The target was the PTS EIIB type-3 domain of the PTS system lactose-specific EIICB component from Staphylococcus epidermidis.

Target sequence: QTNVLVLCAGGGTSGLLANALNKAAEEYEVPVKAAAGGYGAHMDIMKDYQLIILAPQVASNFEDIKQDTDRLGIKLAKTEGAQYIKLTRDGEAALEFVKQQFNN

Starting antibody Fv, with heavy chain (HC) and light chain (LC) each numbered sequentially: VH: QVQLVQSGAEVKKPGASVKVSCKAFGYTFTNQHMHWVRQAPGQGLEWVGWIAPHSGKANYAQKFQGRVTMTRDTSISTAYMELSRLRSDDTAVYYCARNEEGDPGLDIWGQGTMVTVSS VL: DIQMTQSPSSVSASVGDRVTIACRASESIYMLPNWYQQRPGKAPQLLIYATDLLQSGVPSRFSGSGSGTDFTLTINSLQPEDFATYYCQQEWSLPYTFGGGTKLEIK

All structures and outcomes here reflect how a prediction model saw the interface, and none was measured in a lab.

The first mutant, LC D52P, sent computed binding sharply down from the starting design, which served as the initial template. The aspartate in CDR-L2 had formed a salt bridge with target R89, and with proline the binder could no longer be placed reliably. Proline has no charge to pair with arginine and also restricts the backbone, so either effect may have contributed.

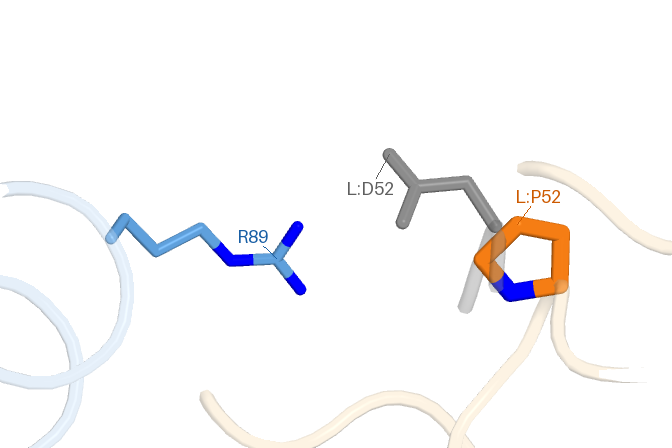
LC D52P beside target R89, with the old side chain in gray, the new one in orange and the target in blue. Here and below, any dashes link polar atoms that lie close in one sampled model; some don't hold up in repeat predictions, and the text doesn't count them.

HC P104F lowered computed binding by a wide margin. The CDR-H3 proline had rested against target G12, T13 and L16, whereas the mutant's position on the target was uncertain. A compact ring suits a close approach to a helix at a glycine, and phenylalanine was probably too large or let the loop lose its shape.

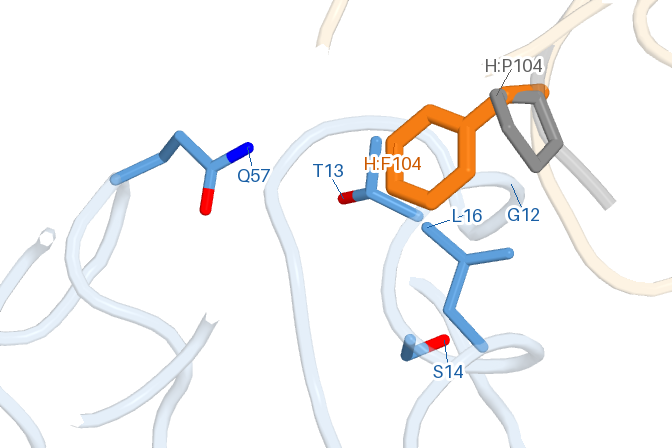
HC P104F, laid onto the template's pose, with target G12, T13, S14, L16 and Q57.

With LC T51V, computed binding went down. The threonine had only grazed target R89, yet the valine mutant gave no dependable placement. So slight a contact did not explain the result. The two side chains are similar in size, which suggested that the hydroxyl mattered, perhaps for the shape of CDR-L2.

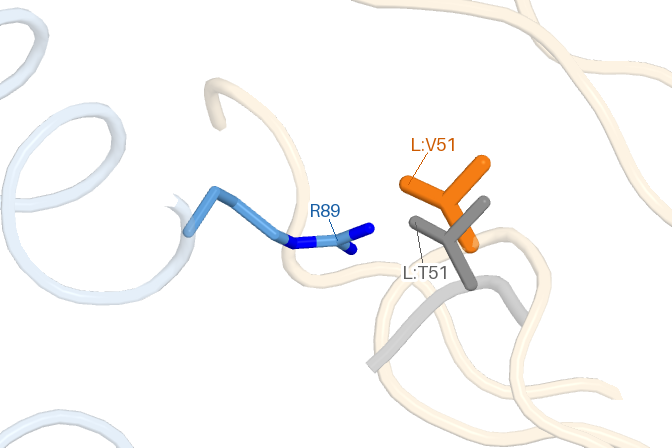
LC T51V near target R89.

HC K57Y raised computed binding, and this mutant became the template. The CDR-H2 lysine had made no lasting contact, while tyrosine lay against target G40 and A41, small residues that leave room for a flat ring. The binder also shifted: HC W50 met target G38 and A41, LC E91 hydrogen bonded to the backbone of target T13, and HC H33 left target G10. The gain may have come from this new seating as well as from the ring itself.

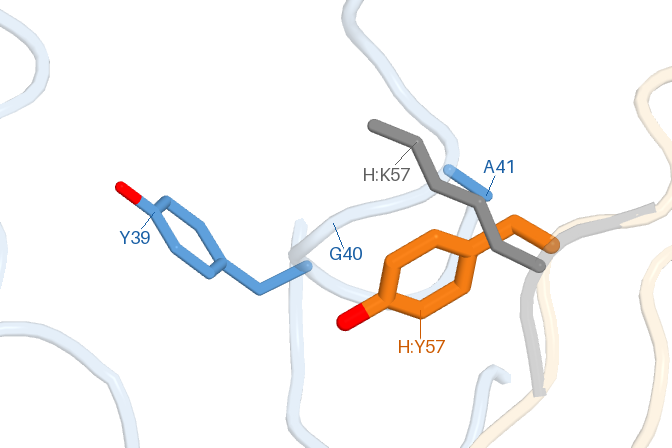
HC K57Y, with the old binder laid onto the new pose, beside target Y39, G40 and A41.

LC Y30F left computed binding about where it was, so the template kept its tyrosine. Either ring at this CDR-L1 position covered target G81 and I85, which implied that the hydroxyl added little.

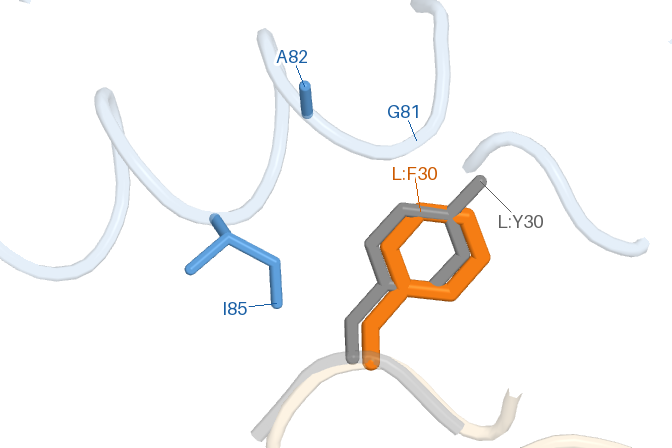
LC Y30F with target G81, A82 and I85.

Computed binding fell with HC Y57E. Glutamate did not hold the tyrosine's contacts with target G40 and A41, and the binder moved again. HC W50 came off target G38 and A41, and LC E91 lost its bond to target T13. New contacts from HC H33 to target A9 and G10, and from LC M31 to target R89, did not compensate. Like lysine before it, glutamate seemed to find nothing to pair with on this uncharged patch.

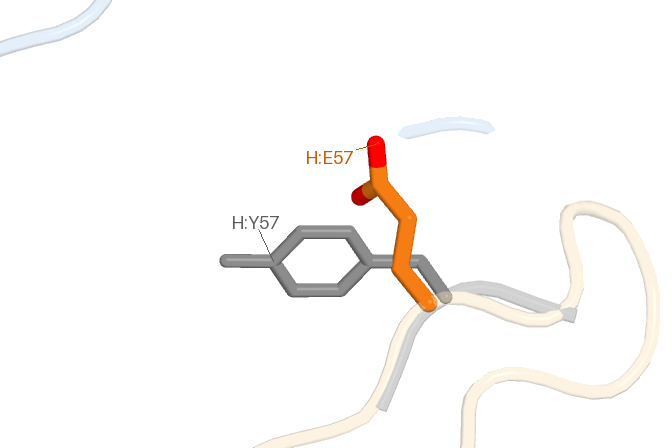
HC Y57E, with the old binder laid onto the new pose and no target residue near enough to draw.

LC L32F drove computed binding strongly up and was carried into the template. Leucine in CDR-L1 had touched target T13, and phenylalanine kept that contact while reaching target Y84. LC W92 also met target Y84 and LC L53 met target R89, although the bond from LC E91 to target T13 and the packing of LC Y96 against target G10 were lost. The larger ring probably filled the space between the two target helices and completed an aromatic cluster.

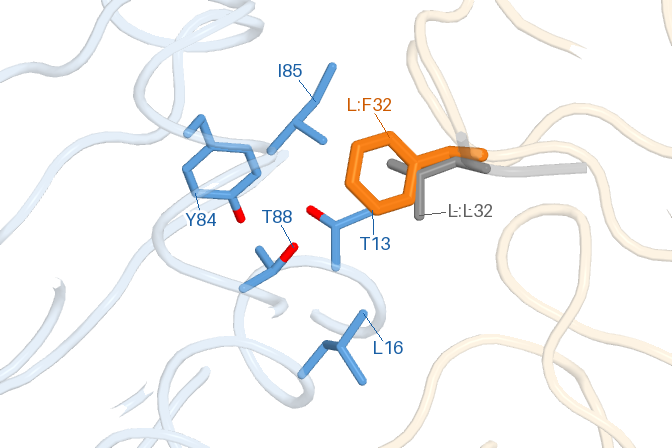
LC L32F among target T13, L16, Y84, I85 and T88.

LC E91Q brought a steep drop in computed binding. The CDR-L3 glutamate had only brushed target G12 and T13, whereas glutamine hydrogen bonded to the backbone of target G11. LC F32 gained target L16 and LC Y96 gained target G10, while LC L53 lost target R89. These contacts did not account for so large a drop. One possibility was that the negative charge suited the start of the target helix, where backbone NH groups favor a nearby anion.

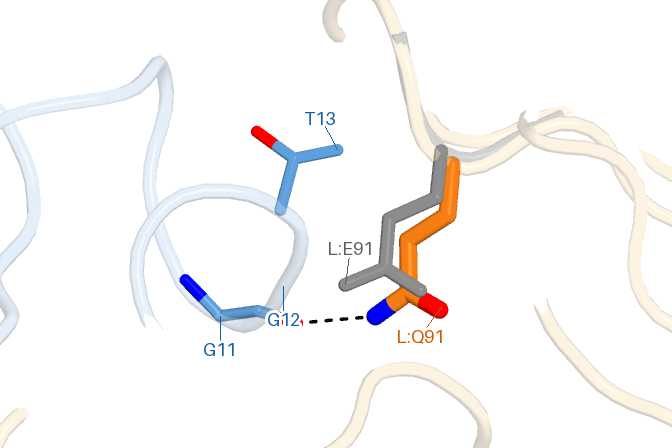
LC E91Q beside target G11, G12 and T13.

For LC M31V, computed binding ended far below the template's. Methionine had lain against target I85, but the shorter, branched valine only skimmed target R89. That arginine lost both its salt bridge with LC D52 and its hydrogen bond to the LC A50 backbone. LC F32 traded target Y84 for L16, and LC E91 engaged target T13. The long, flexible methionine appeared to support the arrangement of its neighbors as well as its own contact.

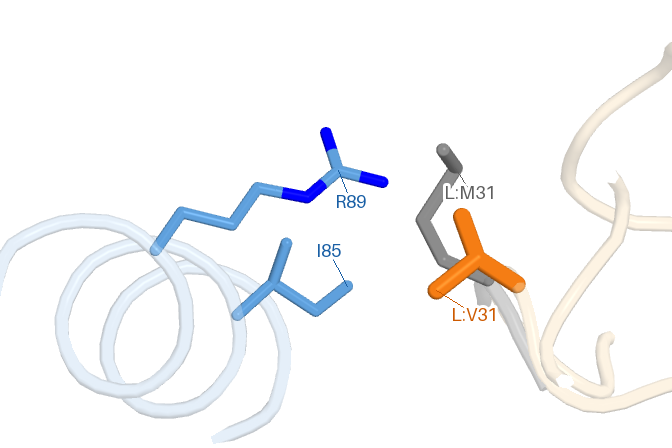
LC M31V with target I85 and R89.

HC G102F made no real difference to computed binding and was not kept. The backbone hydrogen bond to target L16 survived, and the ring added contacts with target A18 and N19. Elsewhere, LC F32 reached target I85 and LC Y96 reached target G10, but HC W50 lost its bond to target A9 and LC L53 left target R89. There was evidently room for a ring at this CDR-H3 position, with gains and losses perhaps cancelling.

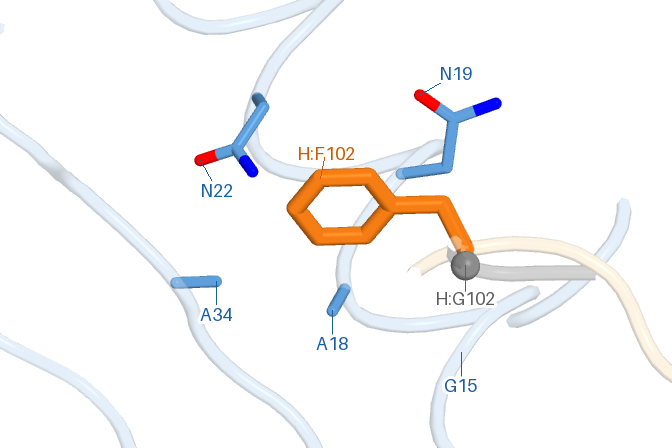
HC G102F with target G15, A18, N19, N22 and A34.

Computed binding held level with HC S55N, and the template stayed as it was. The CDR-H2 serine had sat against target D44, while asparagine hydrogen bonded to the backbone of target G40 and M43. HC W50 and Y57 both lost contact with target A41, so the new polar bonds may simply have offset lost aromatic packing.

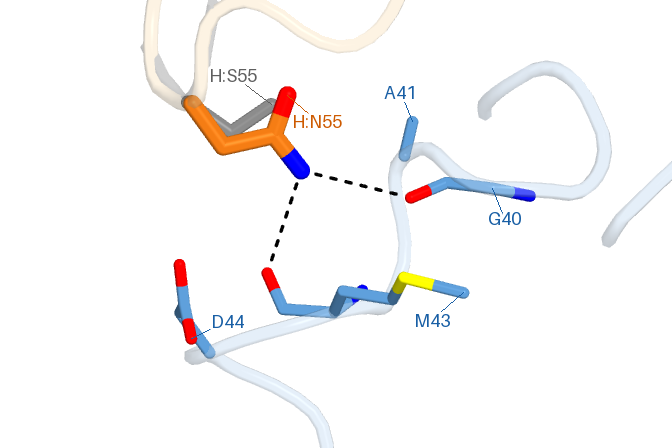
HC S55N near target G40, A41, M43 and D44.

LC F32I took computed binding down. Isoleucine still touched target T13 but met I85 in place of Y84. LC W92 stopped packing against target Q57 and Y84, and LC L53 against target R89, although LC M31, A50 and E91 picked up contacts. Both aliphatic residues tried here, leucine and isoleucine, had failed to reach target Y84, which supported the idea that the ring's reach mattered more than hydrophobicity alone.

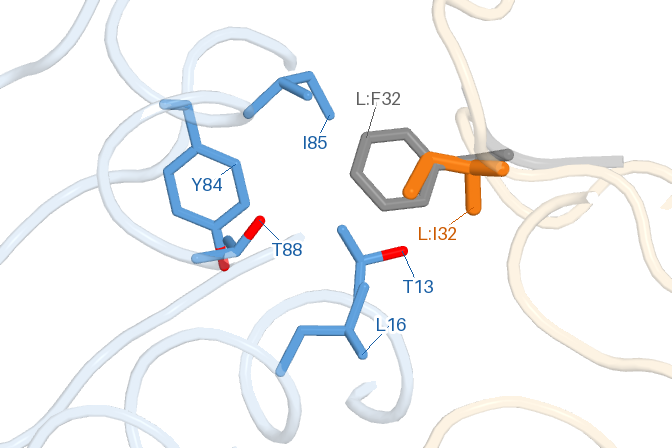
LC F32I among target T13, L16, Y84, I85 and T88.

The mutation LC Y30T cut computed binding heavily. Threonine retained target I85 but no longer covered G81. LC W92 lost target Y84 and LC L53 lost target R89, while HC P104 and LC E91 settled against target T13. Since phenylalanine had been tolerated, the likely requirement was a broad ring lying over the exposed glycine of the target helix.

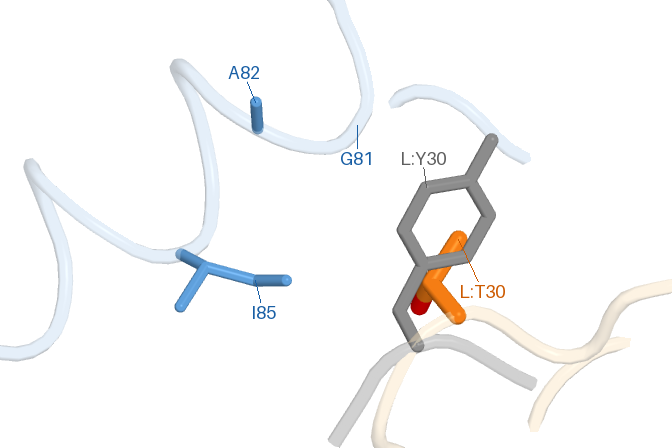
LC Y30T with target G81, A82 and I85.

After LC S93T, computed binding was essentially unchanged, and serine stayed in the template. Both residues made only glancing contact with target A9, and LC Y96 gained packing against target G10. This CDR-L3 position seemed too peripheral for an extra methyl group to matter.

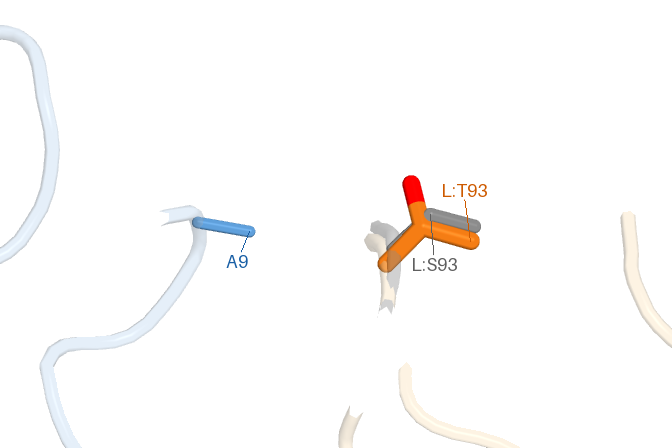
LC S93T beside target A9.

HC S55Y reduced computed binding. Tyrosine kept the serine's contact with target D44 and added target I45, so the contacts alone did not explain the decline. Given that serine and asparagine had fared alike, a bulky ring may have crowded the site or shielded the target aspartate from water.

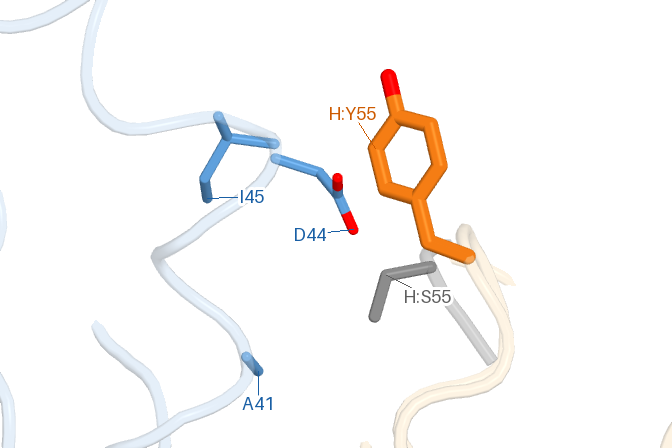
HC S55Y with target A41, D44 and I45.

Computed binding dropped a long way with HC Y57Q. Glutamine still touched target G40 but not A41. HC H33 lost its hydrogen bond to the backbone of target G38, and HC W50 lost both its bond to target A9 and its packing against target G38. Lysine, glutamate and glutamine had all done worse than tyrosine, so removing charge was not enough. The ring probably helped to seat the neighboring HC residues.

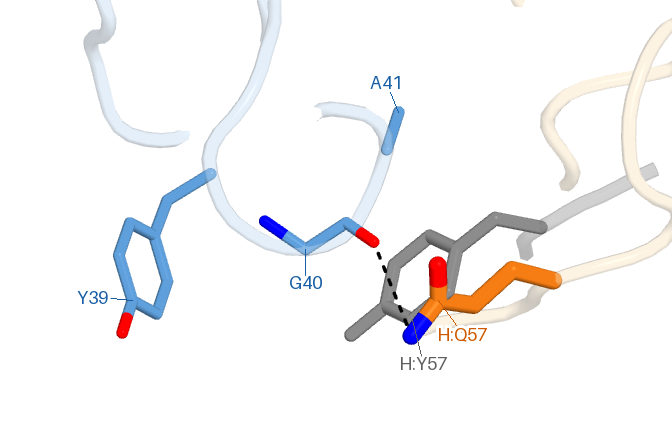
HC Y57Q beside target Y39, G40 and A41.

With LC L53Y, computed binding went up, and the mutation joined the template. The CDR-L2 leucine had contacted target R89, and tyrosine kept that contact while extending to target L16, with no changes elsewhere. An aromatic face pairs well with arginine and offers nonpolar surface to leucine, which plausibly explained the gain.

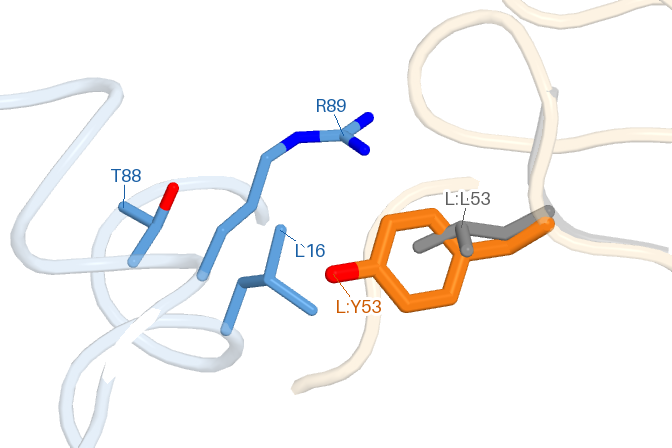
LC L53Y with target L16, T88 and R89.

HC H35D moved computed binding neither clearly up nor down and was not adopted. The CDR-H1 histidine had lightly touched target G10, while aspartate made no persistent contact, and HC H33 gained contact with target G37. The position appeared to contribute little directly.

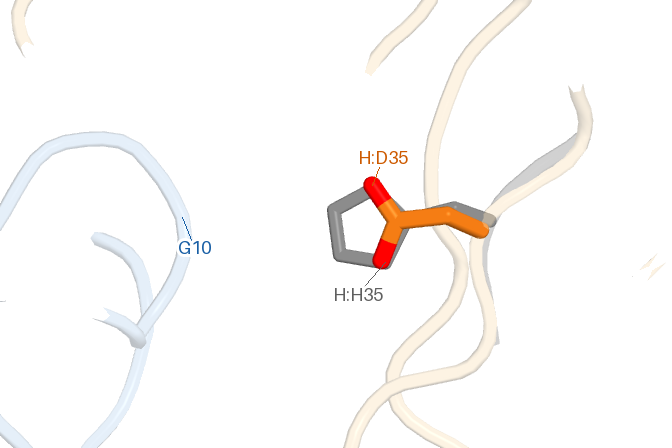
HC H35D near target G10.

The best design overall combined HC K57Y, LC L32F and LC L53Y, and its computed binding was far above that of the start, with a confidently predicted interface.

Final design: VH: QVQLVQSGAEVKKPGASVKVSCKAFGYTFTNQHMHWVRQAPGQGLEWVGWIAPHSGYANYAQKFQGRVTMTRDTSISTAYMELSRLRSDDTAVYYCARNEEGDPGLDIWGQGTMVTVSS VL: DIQMTQSPSSVSASVGDRVTIACRASESIYMFPNWYQQRPGKAPQLLIYATDYLQSGVPSRFSGSGSGTDFTLTINSLQPEDFATYYCQQEWSLPYTFGGGTKLEIK

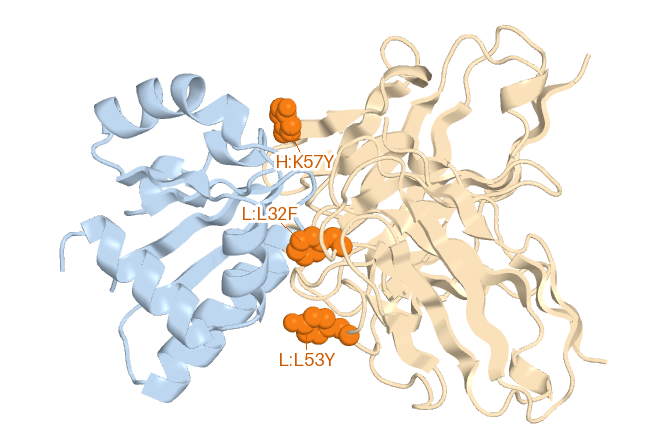
The whole final complex, with the target in pale blue, the binder in pale orange and the side chains of HC K57Y, LC L32F and LC L53Y as orange spheres.

Taken together, the predictions favored aromatic side chains on this target's glycine-rich and helical surfaces. These were tyrosine at HC 57 over target G40 and A41, phenylalanine at LC 32 between target T13 and Y84, tyrosine at LC 53 across target L16 and R89, and either ring at LC 30 over target G81 and I85. HC W50 and LC W92 also made broad contacts, although neither was mutated. Around the rings, the predictions favored keeping aspartate at LC 52 for target R89, methionine at LC 31 for target I85 and proline at HC 104 against target G12 and L16, along with LC E91 and T51, whose roles were less clear.

The mutations tried at HC 35, HC 102 and LC 93 were tolerated without benefit, as was asparagine at HC 55. For predicted binding, the things to avoid were flexible polar or charged residues at HC 57, smaller nonaromatic residues at LC 30 and 32, valine at LC 31 or 51, proline at LC 52, a neutral amide at LC 91, and bulky aromatic rings at HC 55 or 104.